# Substitutions in a nanobody against a P-II family protein

The target is a P-II family nitrogen regulatory protein from Bacteroidota.

Target sequence: MQMIYCTCNVSVLESLLKIIEENKIRAYQVIDQVTAKNKLGAPRFNDPVWPGYNSAVLLQVKDAEKVDRLAKEIKAFNQNAFNESELVTFCSWNLNHYFFD

Starting nanobody (VHH), numbered sequentially along its chain like the target: QVQLQESGGGVVGPGGSLRLACAFSGRTFSEYVVAWFRQTPGEERDFVAAIYVSGGDTSYGDFVEGRFTITRDNAKNTVNLQMNFLKPEDTADYYCAAKHPYYTEGGKRYWGQGTQVTVSS

The two are predicted to dock like this:
Amino acid sequence: MQMIYCTCNVSVLESLLKIIEENKIRAYQVIDQVTAKNKLGAPRFNDPVWPGYNSAVLLQVKDAEKVDRLAKEIKAFNQNAFNESELVTFCSWNLNHYFFD
Amino acid sequence: QVQLQESGGGVVGPGGSLRLACAFSGRTFSEYVVAWFRQTPGEERDFVAAIYVSGGDTSYGDFVEGRFTITRDNAKNTVNLQMNFLKPEDTADYYCAAKHPYYTEGGKRYWGQGTQVTVSS
Repeated sequence: MQMIYCTCNVSVLESLLKIIEENKIRAYQVIDQVTAKNKLGAPRFNDPVWPGYNSAVLLQVKDAEKVDRLAKEIKAFNQNAFNESELVTFCSWNLNHYFFD
Repeated sequence: QVQLQESGGGVVGPGGSLRLACAFSGRTFSEYVVAWFRQTPGEERDFVAAIYVSGGDTSYGDFVEGRFTITRDNAKNTVNLQMNFLKPEDTADYYCAAKHPYYTEGGKRYWGQGTQVTVSS
């Protein structure tokens, strides 16, 4: 069982969710508005200098093949970006405990 | 496949305006992200603006500084770039590009043939 944590700009959130759904991942939570600064791209602080938000998605996935497939697809998504604000951050870690799914 | 055709380029004085258009055909327009890039000789293409499929969200390159507006017209299958307060530095070939928002089939991005914008004193 792994936790996956993704962040992206709000402009690509629906694309990210479509990729997740196409991979038959049924358990995830969305944090609609996250202020963020990444290594690449403009900060999102929801202020006049750095307007807007990112979003975050938390996924709980038991199938390691689904995790690997999703990671490959997110990497390909990033390679096809028109600009740095389209880049998705992806990380994953093992879960010791998971209930109710 | 997707075909893109740019129009609206030309010569304008500093501070002037131009409106570029990109005609999209060959697939369902409303499913595609469309962007403008520009290129000067000997340089790589620079990102200008993008318009996304959901909510009509937009993104702009830093050098735009609020001077350009990208819009889409799903009825006409066109994307427009309104360029105001043009500077000599905006002189370039402007290219329309399109991609599917999440099907990334080997980085398949479609390009038009470009339209020249010249800002001269």

All the structures and binding effects described here are predicted by computation, and none has been measured.

1. A50→D probably impairs binding severely. In the starting design, this small CDR2 residue only grazes the target's N83, and with aspartate in its place the complex can no longer be modelled with confidence. That leaves no new contacts to examine. One plausible reading is that a larger, negatively charged side chain is hard to accommodate so near the target's F82 and acidic E86. The starting design remains the running best.

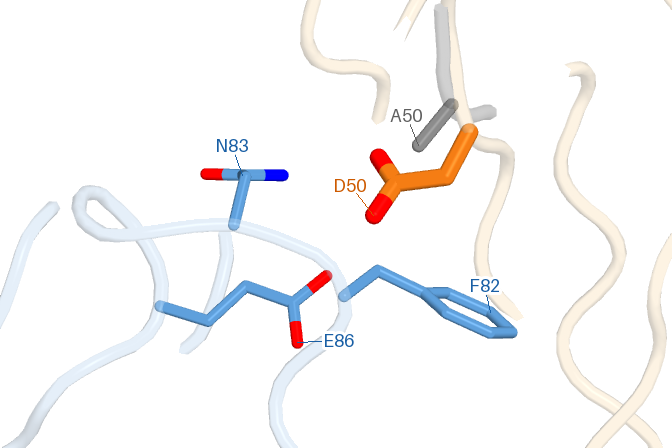
A50→D beside the target's F82, N83 and E86, with the old side chain in gray, the new one in orange and target residues in blue. Dashes in these pictures mark polar contacts in a single prediction; the description keeps to bonds found in a majority of the models.

2. With P101→A, the predicted interaction is essentially undisturbed. The CDR3 proline makes only faint contact with the target's S15 and F77, while the alanine forms a hydrogen bond to S15 through its backbone. Elsewhere, the nanobody's R109 gains hydrogen bonds to the backbone and side chain of the target's N80. These additions bring no clear benefit, and the substitution is not kept.

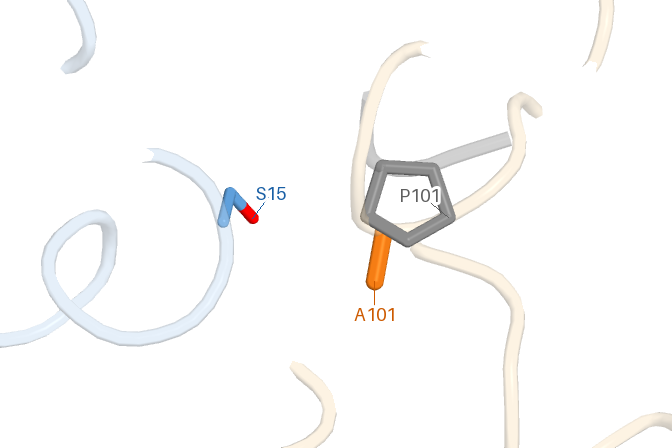
P101→A with the target's S15.

3. For the D57→Y variant, the interface with the target is predicted to bind better. The aspartate in CDR2 rests against the target's S11, and the tyrosine extends that contact to V10. An aromatic ring probably suits the greasy valine better than a carboxylate does. The nanobody's R109 also gains hydrogen bonds to the target's N80, but these appeared in the previous candidate without helping, so the ring is the likelier explanation. This candidate becomes the running best.

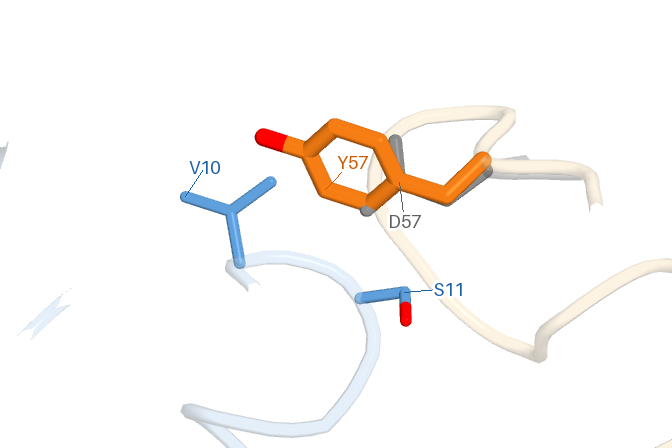
D57→Y with the target's V10 and S11.

4. Under A35→T, the interface is expected to become much weaker. The CDR1 alanine lies against the target's F82, whose ring is also surrounded by the nanobody's V33, F37, F47 and A97. The threonine variant yields no reliable model of the complex, so the cause has to be inferred. A branched side chain carrying a hydroxyl may take up room that the ring needs in this nonpolar pocket. Alanine stays.

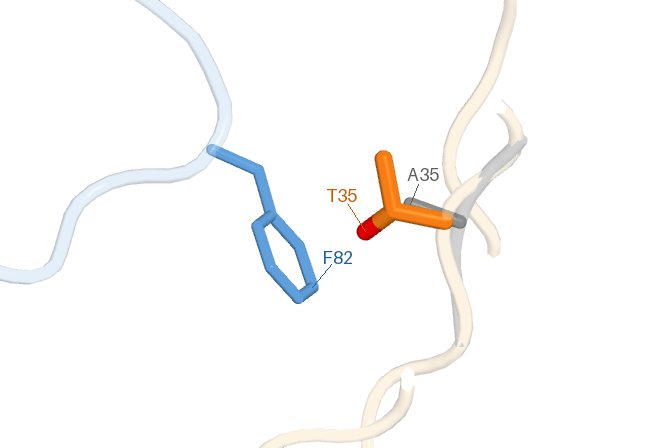
A35→T with the target's F82, shown by laying the variant onto the earlier design's pose.

5. With the running best as the baseline, V53→T raises predicted affinity for the target. The CDR2 valine has no lasting contact with the target, whereas the threonine just reaches the target's E14. The backbone of the nanobody's P101 also picks up a hydrogen bond to the target's S15. Threonine is shaped much like valine but offers a hydroxyl, which may be a better neighbor for a glutamate, although such light contact only partly explains the gain. The running best now carries D57→Y + V53→T.

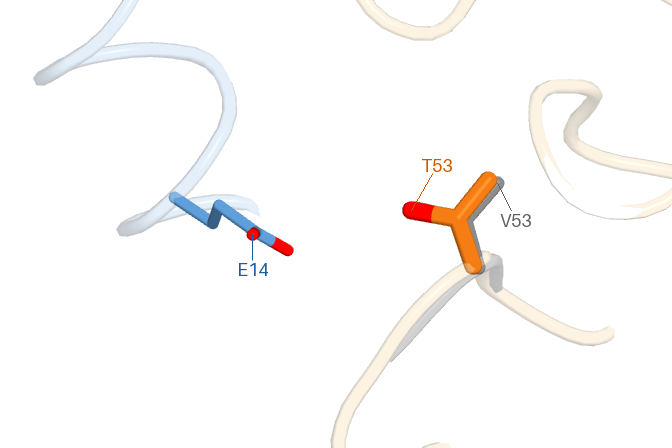
V53→T with the target's E14.

6. T28→D probably makes no difference to binding. This CDR1 position stays clear of the target whether it holds threonine or aspartate. The added negative charge has no partner across the interface to attract or repel at close range, which would account for the flat result. The running best keeps its threonine.

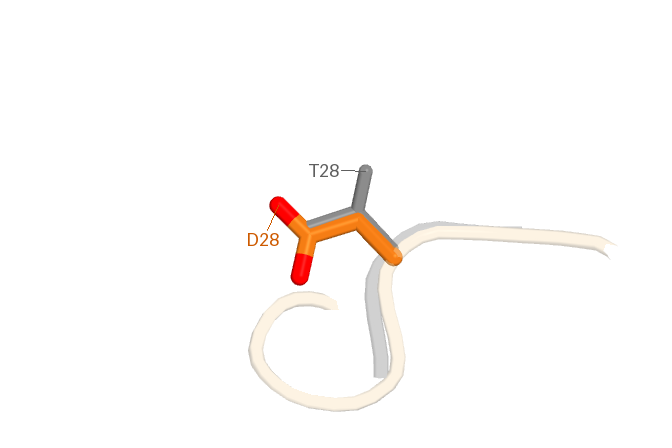
T28→D, with no target residue near enough to be drawn.

7. After S54→Y, the modelled interaction is about as strong as before. The CDR2 serine forms a hydrogen bond with the target's E14, and the tyrosine gives up that bond to lie against the same glutamate. The broader contact may make up for the lost polar one, or the bond may have contributed little to begin with. Serine is retained.

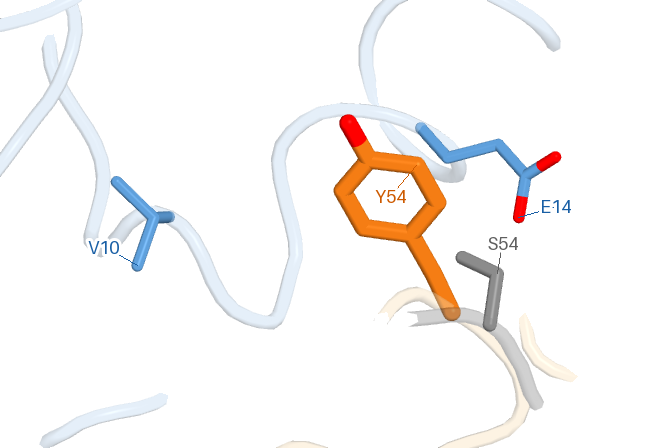
S54→Y with the target's V10 and E14.

8. For the Y102→R variant, the interface is predicted to bind worse. The CDR3 tyrosine lies across S15, K18 and I19 on a helix of the target. Arginine makes a salt bridge with the target's E22 and still touches K18, but it leaves S15 and I19 and brings its positive charge close to that of the lysine. The backbone hydrogen bond from the nanobody's P101 to S15 also disappears. The salt bridge apparently cannot pay for the lost coverage and the charge repulsion, so tyrosine stays.

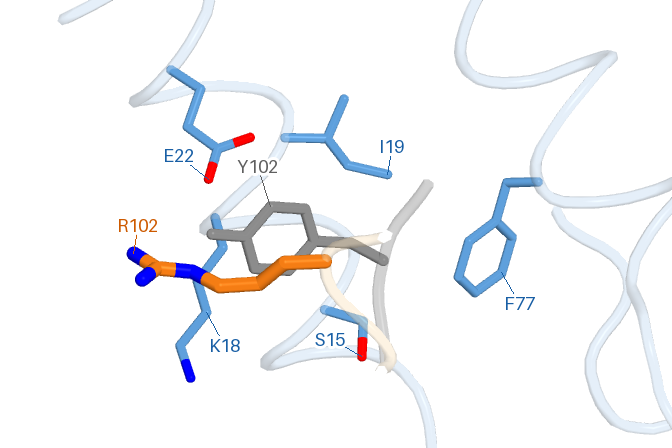
Y102→R with the target's S15, K18, I19, E22 and F77.

9. Under Y103→I, the interface is expected to become neither stronger nor weaker. Although this CDR3 position is next to Y102 in the sequence, neither its tyrosine nor the replacement isoleucine makes sustained contact with the target. Belonging to a binding loop does not by itself make a side chain important. The running best is unchanged.

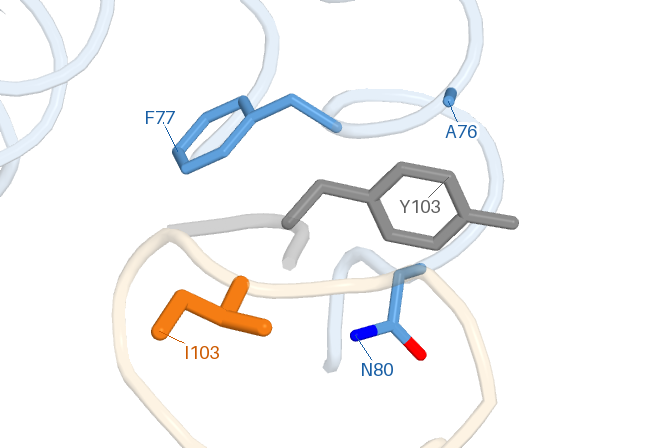
Y103→I with the target's A76, F77 and N80.

10. Relative to the running best, Y102→S lowers predicted affinity. Of the tyrosine's contacts with the target's S15, K18 and I19, serine keeps only the one with K18. Other nanobody residues adjust: T53 gains a hydrogen bond to the target's E14, P101 leans on S15 but loses its backbone bond there, and Y103 reaches E73. The nanobody's S59 also loses a hydrogen bond to the target's N83. Since small, neutral serine and long, charged arginine both fare worse at 102, their shared loss of a ring over the helix is the likely cause. The substitution is dropped.

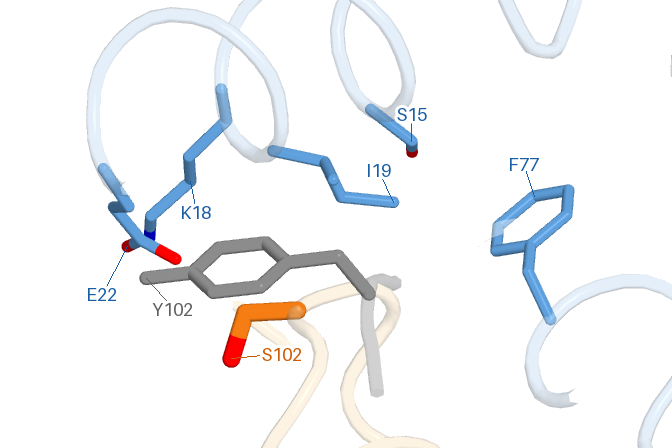
Y102→S with the target's S15, K18, I19, E22 and F77.

11. G107→S probably leaves binding much as it is. Glycine and serine at this CDR3 position both just brush the target's N80, so the added hydroxyl finds little to do. The hydrogen bond between the nanobody's S59 and the target's N83 is lost here too, without an evident penalty, which suggests that it contributes little. Glycine is kept.

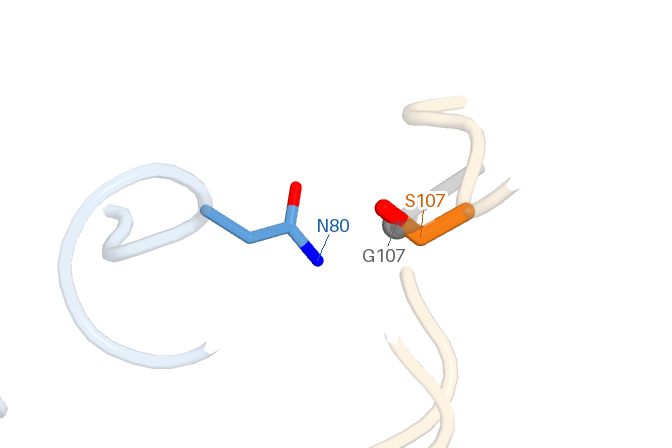
G107→S with the target's N80.

12. With G107→Y, the computed interaction again holds roughly steady. Where glycine only skims the target's N80, the much larger tyrosine settles against A76. There is evidently room for a ring, but touching a small alanine may bury too little surface to matter. The running best still carries only D57→Y + V53→T.

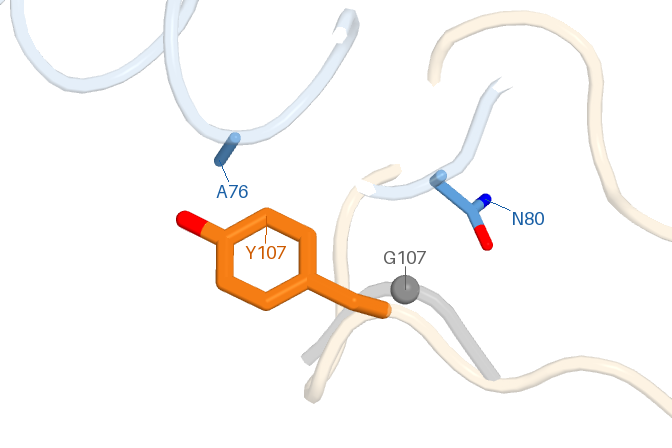
G107→Y with the target's A76 and N80.

13. For the P101→F variant, the interface is predicted to bind far better. In the running best, the proline contributes a backbone hydrogen bond to the target's S15. Phenylalanine preserves that bond and lays its ring against E14, S15 and K18, on the same helix that the nanobody's Y102 covers. The nanobody's T53 also gains a hydrogen bond to E14.

Alanine at 101 made no clear difference in the starting design, so the benefit probably comes from adding the ring more than from removing the proline. Glutamate and lysine are charged only at their tips, and their carbon stems can offer an aromatic ring a good surface. The running best becomes D57→Y + V53→T + P101→F.

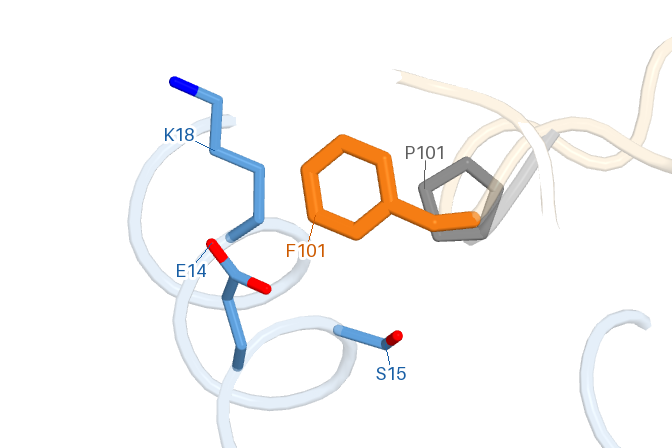
P101→F with the target's E14, S15 and K18.

14. Under Y52→N, the interface is expected to become far weaker. This CDR2 tyrosine nestles against the target's S11, V12 and E86 and forms hydrogen bonds with N83 and E86. The shorter asparagine maintains none of these contacts. The damage also spreads along the loop: the nanobody's T53 and S54 lose their hydrogen bonds to the target's E14, and S59 loses its bond to S85. Tyrosine seems to anchor CDR2, with a ring that fills space and a hydroxyl that reaches polar partners, and it stays in place.

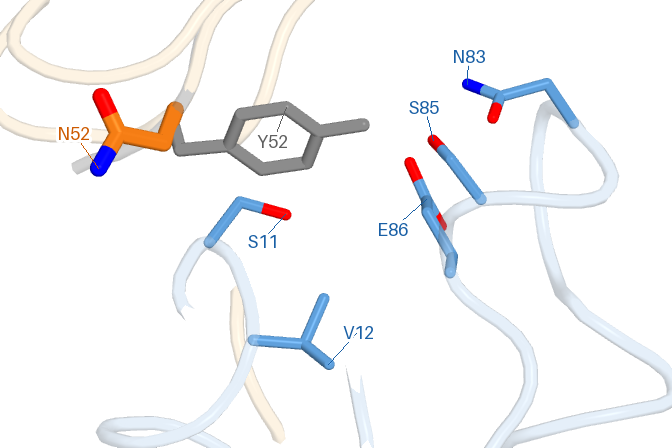
Y52→N with the target's S11, V12, N83, S85 and E86.

15. With the running best as the baseline, Y57→F keeps predicted affinity about level. Phenylalanine covers the target's V10 and S11 just as tyrosine does. The two differ only by a hydroxyl, so the result supports the idea that the ring accounts for the earlier gain over aspartate. With no clear advantage to switching, Y57 is carried forward.

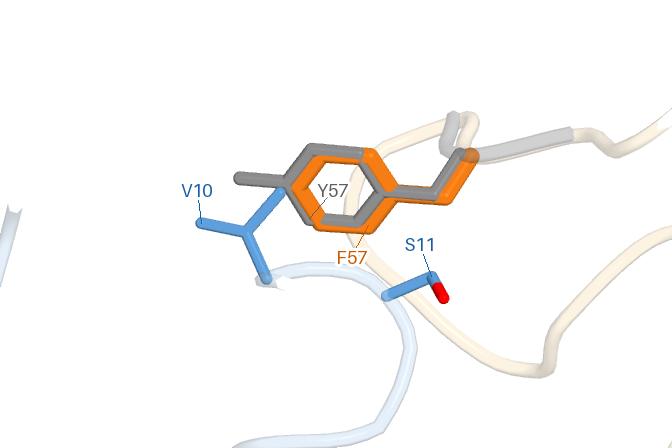
Y57→F with the target's V10 and S11.

16. S54→H probably has little effect on binding. Like tyrosine at this position, histidine replaces the serine's hydrogen bond to the target's E14 with simple contact. The nanobody's T53 loses its own hydrogen bond to E14, and F101 no longer touches that residue. That all this costs so little suggests that the exact arrangement around E14 is negotiable. The running best keeps serine.

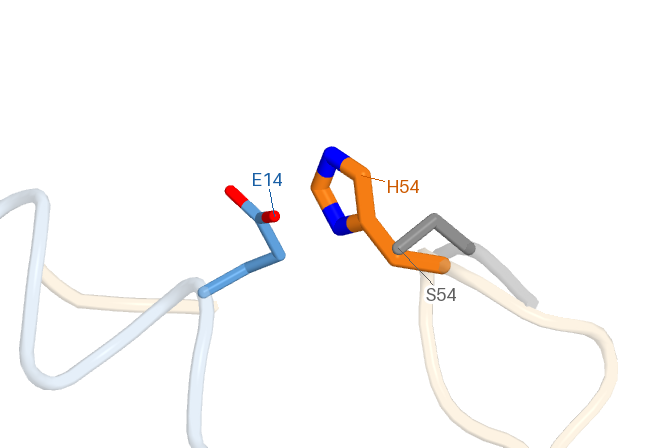
S54→H with the target's E14.

17. After F101→Y, the predicted interaction is largely undisturbed. Tyrosine reproduces the phenylalanine's contacts with the target's E14, S15 and K18, along with the backbone hydrogen bond to S15. The bond between the nanobody's S59 and the target's N83 drops out, once more without a clear cost. Either ring appears to serve, and F101 remains.

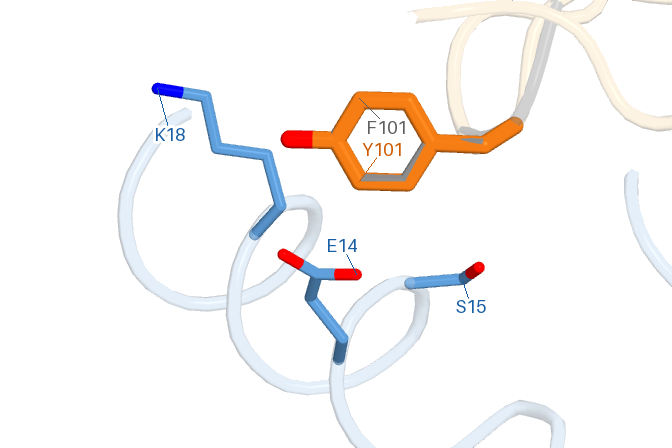
F101→Y with the target's E14, S15 and K18.

18. For the Y102→F variant, the modelled interface binds about the same. In the running best, the tyrosine touches the target's E22 as well as S15, K18 and I19, and phenylalanine keeps all of these contacts. Taken with the arginine and serine results, this points to the ring as the useful part of the side chain and the hydroxyl as optional. The substitution is not adopted.

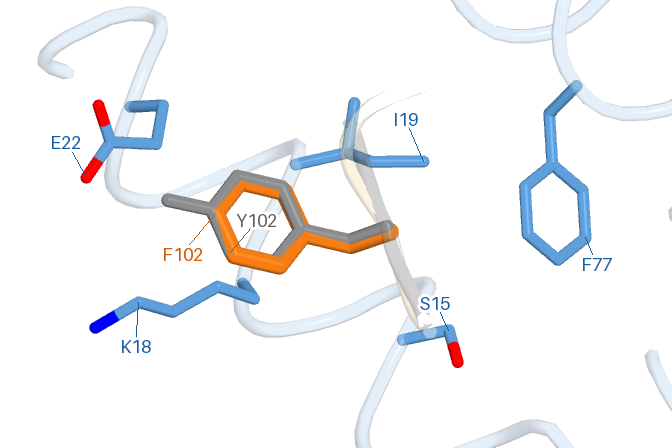
Y102→F with the target's S15, K18, I19, E22 and F77.

The best design overall carries V53→T + D57→Y + P101→F. It is predicted to bind far better than the starting nanobody, and its interface is modelled with confidence.

Final sequence: QVQLQESGGGVVGPGGSLRLACAFSGRTFSEYVVAWFRQTPGEERDFVAAIYTSGGYTSYGDFVEGRFTITRDNAKNTVNLQMNFLKPEDTADYYCAAKHFYYTEGGKRYWGQGTQVTVSS

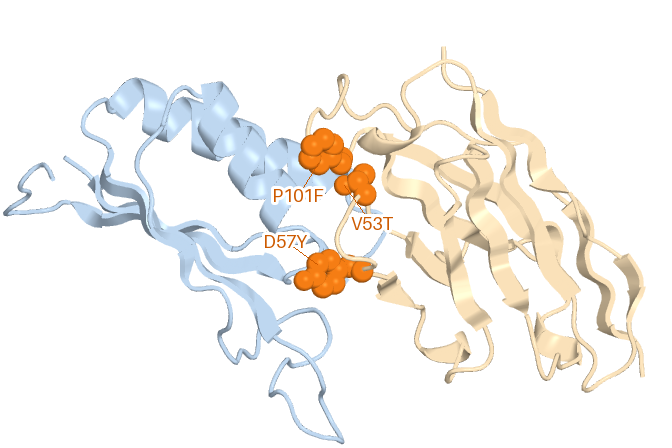
The whole final complex, with the target in pale blue, the nanobody in pale orange and the side chains that differ from the start as orange spheres.

The predictions favor a binder that gives the target's F82 a snug, mostly nonpolar pocket, built here from V33, A35, F37, F47 and A97. Alongside it, the nanobody's K99 and R109 touch the same ring, with K99 forming a salt bridge to the target's E86 and hydrogen bonding to N80, and R109 hydrogen bonding to N80 and A81. Of these positions only 35 was varied, so the importance of the others is inferred from their contacts.

Beyond that pocket, the predictions favor aromatic side chains. Tyrosine at the nanobody's position 52 links the target's S11 and V12 with N83 and E86. Either phenylalanine or tyrosine works at 57, over the target's V10 and S11, and at 101 and 102, along the target helix from E14 to E22. Threonine is preferred to valine at 53, while positions 28, 54, 103 and 107 tolerate the substitutions tried without gaining from them.

The changes to avoid, on these predictions, are added bulk and polarity at the alanines in positions 35 and 50, a short side chain at 52, and the loss of the ring at 102, even in exchange for a salt bridge.